The target is the HIN-200 domain of mouse interferon-inducible protein AIM2: MVAEQEAIREDLQKDPLVVTVLKAINPFECETQEGRQEIFHATVATETDFFFVKVLNAQFKDKFIPKRTIKISNYLWHSNFMEVTSSSVVVDVESNHEVPNNVVKRARETPRISKLKIQPCGTIVNGLFKVQKITEEKDRVLYGIHDKTGTMEVLVLGNPSKTKCEEGDKIRLTFFEVSKNGVKIQLKSGPCSFFKVI

The starting design is a 91-residue minibinder: QYLLELDDDEDRNDLFDLASDADDGDEDAVAAAIIDFDEEIRGRVSTASSAVSAFRSILRRLGLSSSSVDYYASRFAPLAARYVARAARQQ

This is the structural model for those sequences.
Amino acid sequence: MVAEQEAIREDLQKDPLVVTVLKAINPFECETQEGRQEIFHATVATETDFFFVKVLNAQFKDKFIPKRTIKISNYLWHSNFMEVTSSSVVVDVESNHEVPNNVVKRARETPRISKLKIQPCGTIVNGLFKVQKITEEKDRVLYGIHDKTGTMEVLVLGNPSKTKCEEGDKIRLTFFEVSKNGVKIQLKSGPCSFFKVI
Amino acid sequence: QYLLELDDDEDRNDLFDLASDADDGDEDAVAAAIIDFDEEIRGRVSTASSAVSAFRSILRRLGLSSSSVDYYASRFAPLAARYVARAARQQ
């Protein structure tokens, strides 16, 4: 066991958190610390804030229904996202509180490229981006994305042989991370990042 | 004459709410249409009707059926009207 085990131990939250589900994508296969398994990503909110969630148990998908309020306990809190594991408890609850519109809108916003470039490394990025350039390499693809505030690269690791993307297509990303490559700020895929061409 | 301008934080998020409320098969197409509208049409139209017409054209280009195009355009129209009215007040 290495230093990662200590960080995970400090993140365990046993006290329940009541959240409203804003979005949940369909489960997909990825490599986790426990091996290959089906996981999904979600966005949840409280009255004051929203969180990105990595759900390591695809059977919870029927609890993560948009607009539904759920109570989650025994979850891991990493510095900028929540992790729900097979050991977590997820139950339906009645809620008398609605999520304020300003929280919902912030949670649904695709960040502008100019804002991404000033984020710390490790910031989790979910969003929909327009592709203007594609550079395929043996073990990765670089997508040049564009909006009215600038351009940026998205680095997707792995063999791209079955993904077809053309200039002008959109790519939907979840759990990509801001990273530095020399002086450039990029978005980079991790082992459980999700990527889809629209 | 003024041109339609969108507030990045409020207007863009209102438009993405439209995609989030779309039927399951349409969410990605509506979201893509919003991105195309924001890039292609911003600063080039000055009336709500021309904004709605442009949005309809984008939806058709992305392959939605005529009934889906009509539906999402009708949901977009009040947003376009609000944005144009705000731009007119700022003049």

The site is rich in lysine and arginine. The binder's first helix lies against target K105, R108 and R112, while its second presents acidic side chains to target K130, K170, R172 and K196 and rests I35 on target L128. Loops on either side of these helices approach target K148. All structures and effects on binding described here come from computation, not from measurement. Each variant is compared with its parent, the best design up to that point.

The first variant, R12→Y/D28→F/E39→Q/R42→W, is strongly disfavored by the calculation. In the parent, D28 forms salt bridges with target R172 and K196, and E39 pairs with target K130 and hydrogen-bonds to target H146. With both acids gone and both arginines made aromatic, the binder has no reliable placement. No single swap can be blamed.

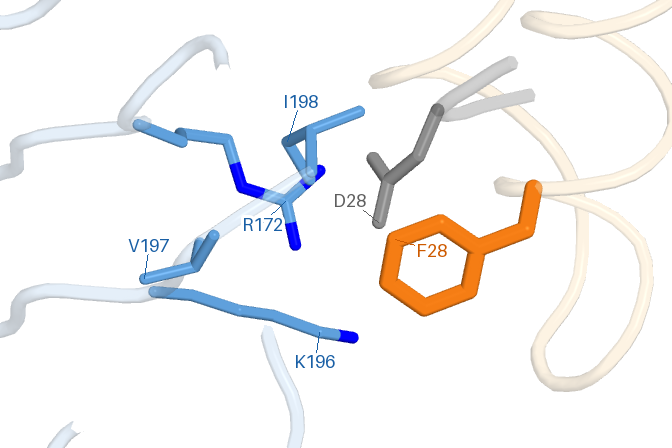
D28→F beside target R172, K196 and I198, with the old side chain gray, the new one orange and target residues blue. Only one of the repeated predictions is pictured each time, with dashes for its possible hydrogen bonds; the text follows the consensus of the predictions, so the two can differ.

D28→L/E39→Q is expected to reduce affinity sharply. The binder keeps its arginines this time, yet again finds no convincing pose. At least one of the two carboxylates is probably needed, since neither leucine nor glutamine can offset the positive charge opposite.

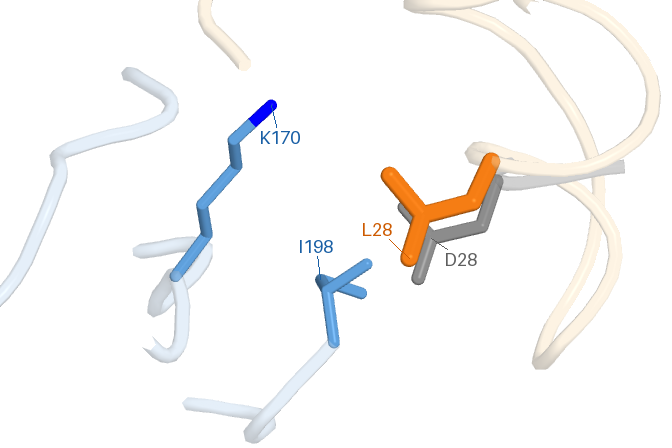
D28→L near target K170 and I198, with the old binder laid onto the new pose.

With D9→Q/N13→D/A32→S/E40→D, the modelled interface probably deteriorates. Q9 and S32 gain hydrogen bonds to target E109 and K170 respectively, and D40 pairs with target K130, but D13 brings a like charge close to target E109. The binder shifts and gives up salt bridges to target K105, R108 and K196, which may outweigh the gains.

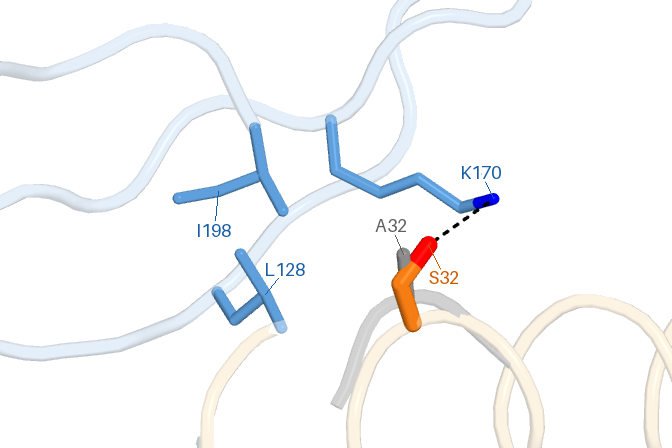
A32→S among target L128, K170 and I198.

The single swap D8→Q is predicted to be very harmful. From its loop, D8 bridges target R112 and K148; with a neutral amide there, the binder cannot be placed with confidence. The acid seems to anchor this loop between neighboring positive charges.

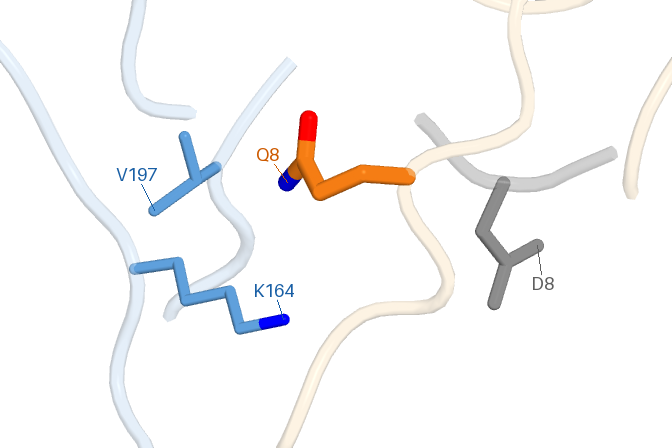
D8→Q with target K164 and V197, the old binder superposed on the new pose.

R42→E/A51→L is expected to enhance affinity and becomes the parent. R42, in the loop after the second helix, presses its positive charge against target K148. Neither E42 nor L51, in the third helix, makes a lasting target contact, but the pose shifts and binder D38 now pairs with target K148. Relief of repulsion is a plausible cause, although this variant does not separate the swaps.

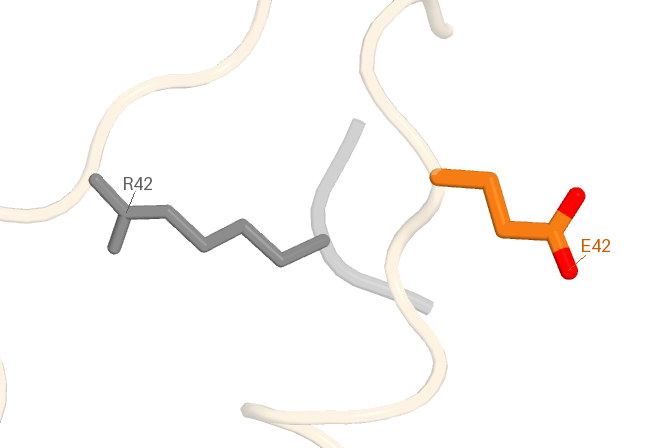
R42→E, with the old binder laid onto the new pose and no target residue near enough to draw.

A31→D is expected to give a weaker binder. The alanine, in the second helix, only grazes target L128 and R172, whereas the aspartate forms salt bridges with target R108 and R172. Meanwhile, binder D17 loses target R108 and binder D36 loses target K130. An extra acid may redistribute ion pairs without strengthening the whole.

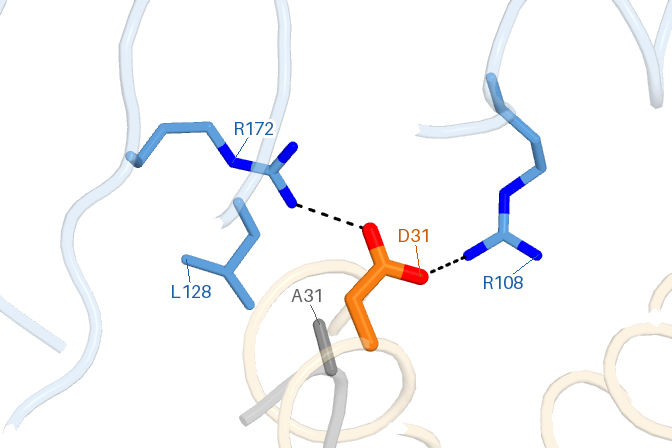
A31→D with target R108, L128 and R172.

E27→Q is predicted to be harmless but brings no gain, so the parent stays. The salt bridge from this second-helix position to target K23 disappears, and contacts around binder D8 to E10 rearrange. That bridge appears dispensable.

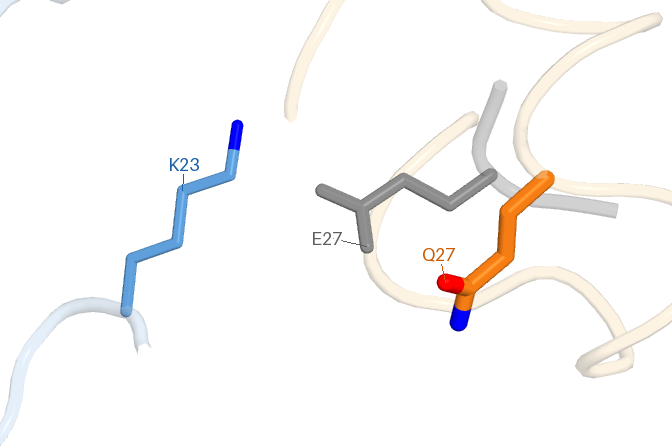
E27→Q opposite target K23.

The calculation is likewise indifferent to I35→V, which is not kept. Valine sits against target L128 and K170 just as isoleucine does, suggesting that this nonpolar contact tolerates a slightly smaller branched side chain.

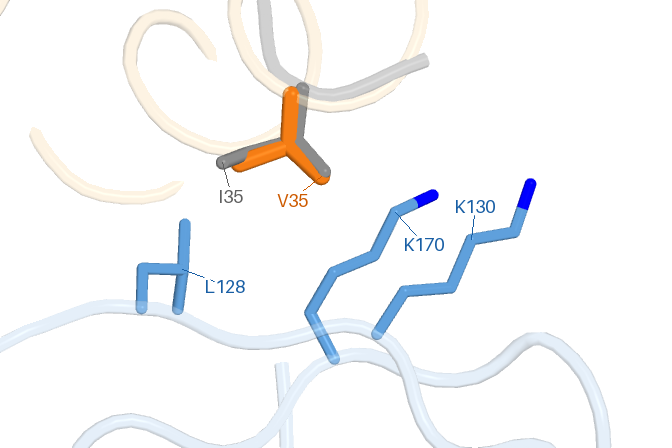
I35→V against target L128, K130 and K170.

R12→K/F16→M, both in the first helix, is disfavored by the calculation. Lysine loses the arginine's hydrogen bond to the backbone of target T110 and holds a positive charge near target R112 and K148. Methionine gives up the phenyl ring's packing against target T110, and the pose moves. Either swap could account for the decline.

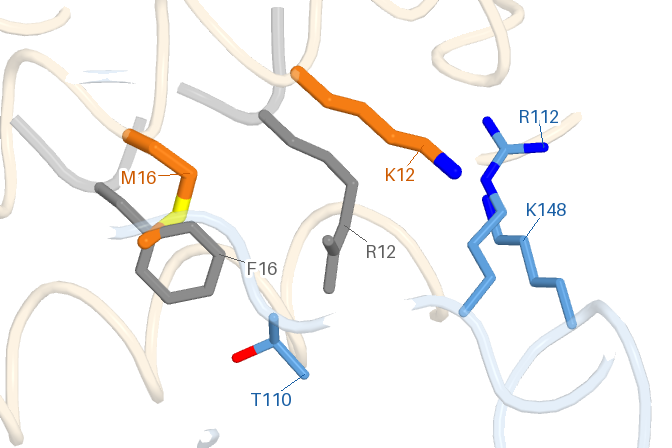
R12→K/F16→M with target T110, R112 and K148.

S20→W is expected to reduce affinity. The first-helix serine scarcely reaches target R108, while tryptophan lies against target L22, K23 and R108 and hydrogen-bonds to the backbone of that leucine. The contacts look richer and do not explain the result.

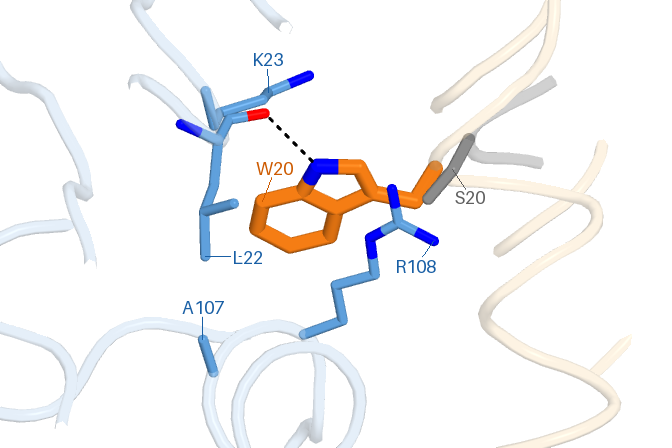
S20→W beside target L22, K23 and R108.

With R12→L the modelled interface improves, and the swap is carried forward. Leucine only brushes target R108 and R112 and forfeits the hydrogen bond to target T110, but it removes a positive charge from beside target R112. Binder D38 and E42 also settle against target K148. The arginine's repulsion apparently costs more than its hydrogen bond returns.

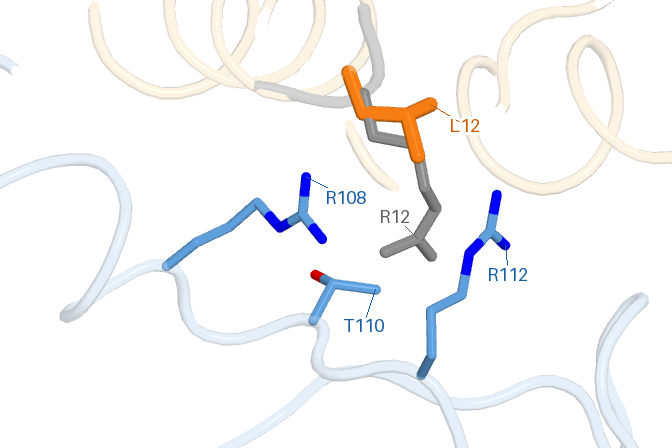
R12→L near target R108, T110 and R112.

E27→D is predicted to be harmful. The salt bridge to target K23 survives, but binder D28 loses target K196, and I35 lifts away from target L128 and K130. Since glutamine is tolerated here in an earlier parent, length may matter more than charge: a shorter acid might hold its partner only by displacing the helix.

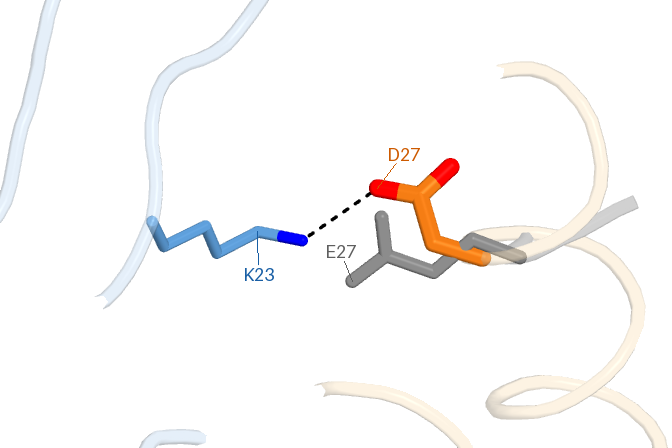
E27→D facing target K23.

L12→Q is expected to make a much weaker binder. Glutamine has only a glancing contact with target R112, while binder F16 leaves target T110 and D38 loses its bridge to target R112. Removing the charge at position 12 thus seems insufficient, and hydrophobic character probably matters too.

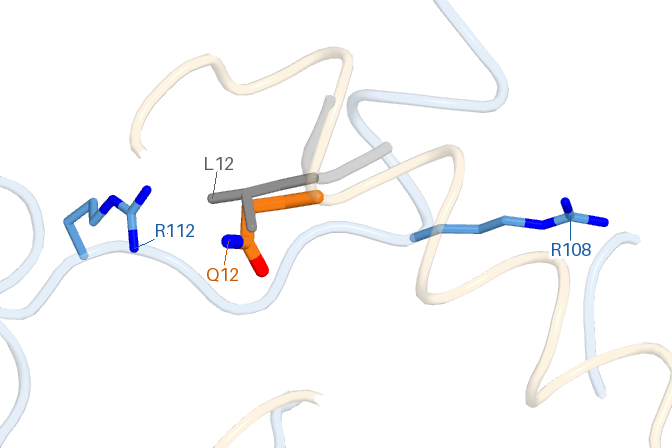
L12→Q with target R108 and R112.

The reversal E42→R makes the modelled interface deteriorate severely. In this parent, E42 packs and pairs with target K148, and restoring arginine leaves no dependable pose. Because L51 is still present, the effect belongs to position 42, supporting the idea that a positive charge there is repelled.

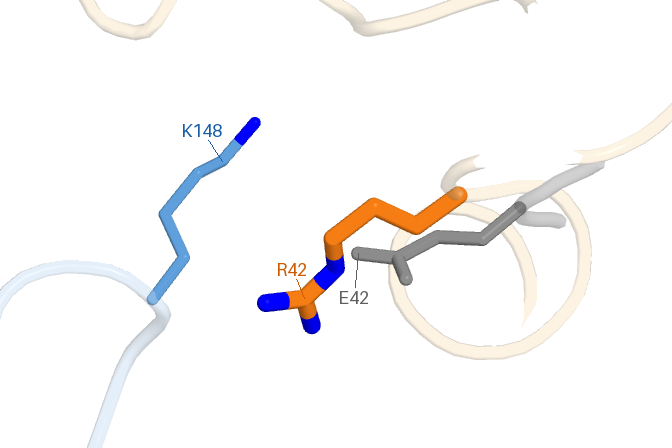
E42→R next to target K148.

D36→Q is heavily disfavored by the calculation. D36 reaches from the second helix to both target K130 and K170, and the glutamine variant has no well-defined binding mode. As with D8, an acid shared between basic residues appears hard to replace with an amide.

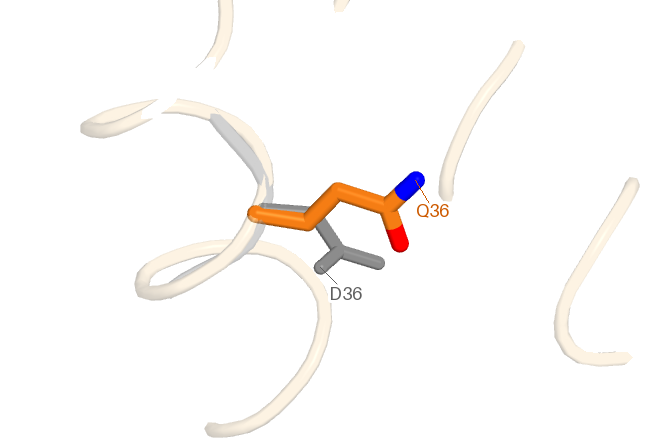
D36→Q, with the old binder superposed on the new pose and no target residue within drawing range.

L12→Y/S50→A leaves predicted affinity about the same and is not adopted. Tyrosine packs against target T110 and R112, a fuller contact than leucine makes, while position 50 in the third helix has no steady partner before or after. The ring is accommodated without evident benefit.

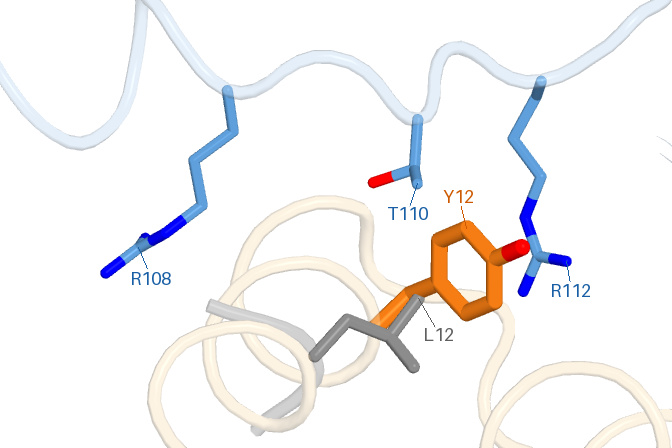
L12→Y among target R108, T110 and R112.

A32→Q is expected to reduce affinity greatly. The alanine's methyl group lies against target K170, and with glutamine no trustworthy pose emerges. Space on this face of the second helix is probably tight. The smaller serine, tried earlier among other swaps, at least preserves the contact.

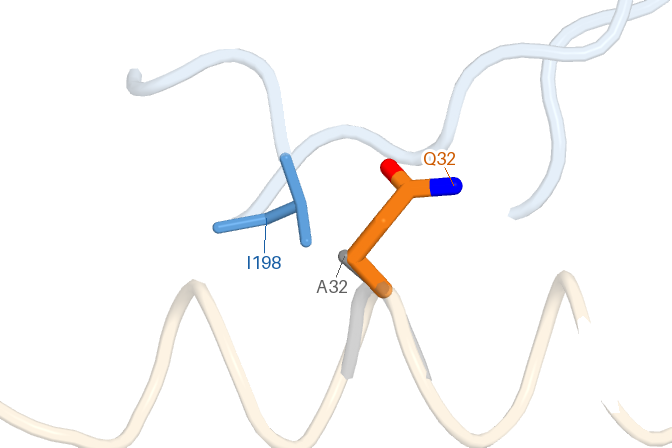
A32→Q near target I198, with the old binder laid onto the new pose.

L4→D/L12→Y/S20→Y/G43→D is favored by the calculation and becomes the parent. Loop positions that lacked partners now form salt bridges, D4 with target R106 and D43 with target K148. Y12 lies against target T110 and R112, and Y20 reaches target V104. In the shifted pose, binder D17 regains target R108, while D38 loses its salt bridge to target K148. The loop acids suit the basic surface, but the credit cannot be divided among the swaps.

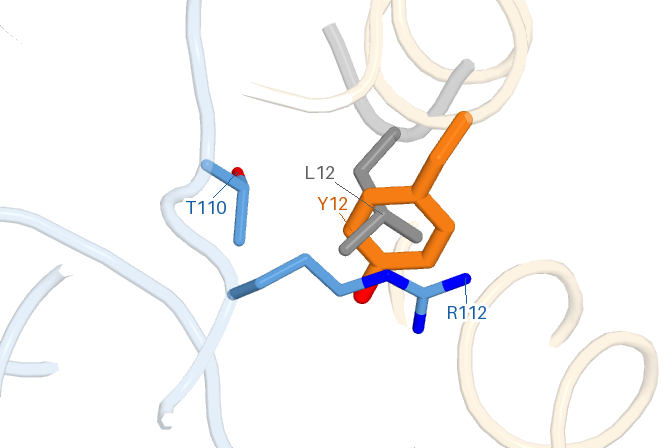
L12→Y against target T110 and R112, the old binder superposed on the new pose.

F16→M/E39→D is predicted to be neutral, and the parent is retained. Methionine only skims target T110, where phenylalanine packs. The shorter D39 keeps the salt bridge to target K130 but loses target H146. The pose shifts, and new contacts from binder E5 and D9 to target S114, T149 and K115 may compensate.

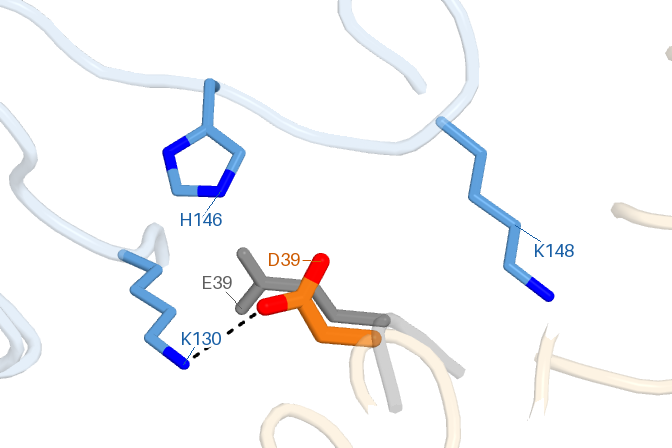
E39→D with target K130, H146 and K148.

The best design overall carries L4→D/R12→Y/S20→Y/R42→E/G43→D/A51→L. It is expected to be a far stronger binder than the starting design, although its interface is predicted with only moderate confidence. Its sequence is: QYLDELDDDEDYNDLFDLAYDADDGDEDAVAAAIIDFDEEIEDRVSTASSLVSAFRSILRRLGLSSSSVDYYASRFAPLAARYVARAARQQ

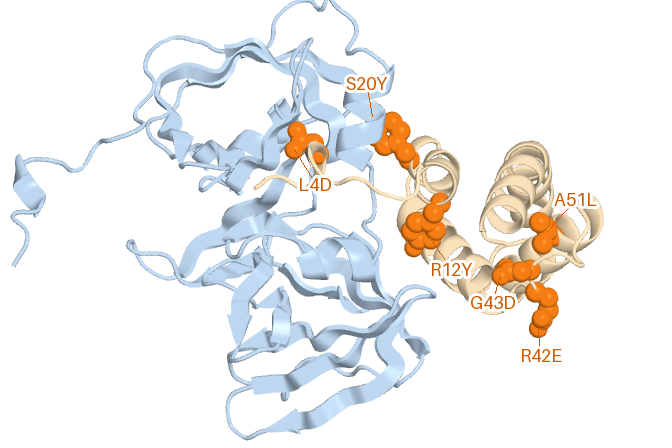
The final complex, with the target pale blue, the binder pale orange and side chains that differ from the start shown as orange spheres.

Against this target, the predictions favor an acidic binder with well-placed charges. The second helix carries the core of the interface: D36 between target K130 and K170, D28 against target R172 and K196, and an acid at 39 facing target K130, though the last two are only ever neutralized together. Beside them, the calculation prefers a small residue at 32 and accepts isoleucine or valine at 35. On the first helix, position 12 fares best with leucine or tyrosine. In the loops, D8 matters in the starting pose, glutamate is preferred to arginine at 42, and acids at 4 and 43 are favored as part of a group with Y12 and Y20.

The predictions argue against positive charge near target R112 and K148, amides in place of the bridging acids, glutamine at binder positions 12 or 32, aspartate at 27 or 31, and tryptophan at 20. Even on so basic a surface, a new salt bridge is not always expected to help, and it has to be weighed against the contacts it displaces.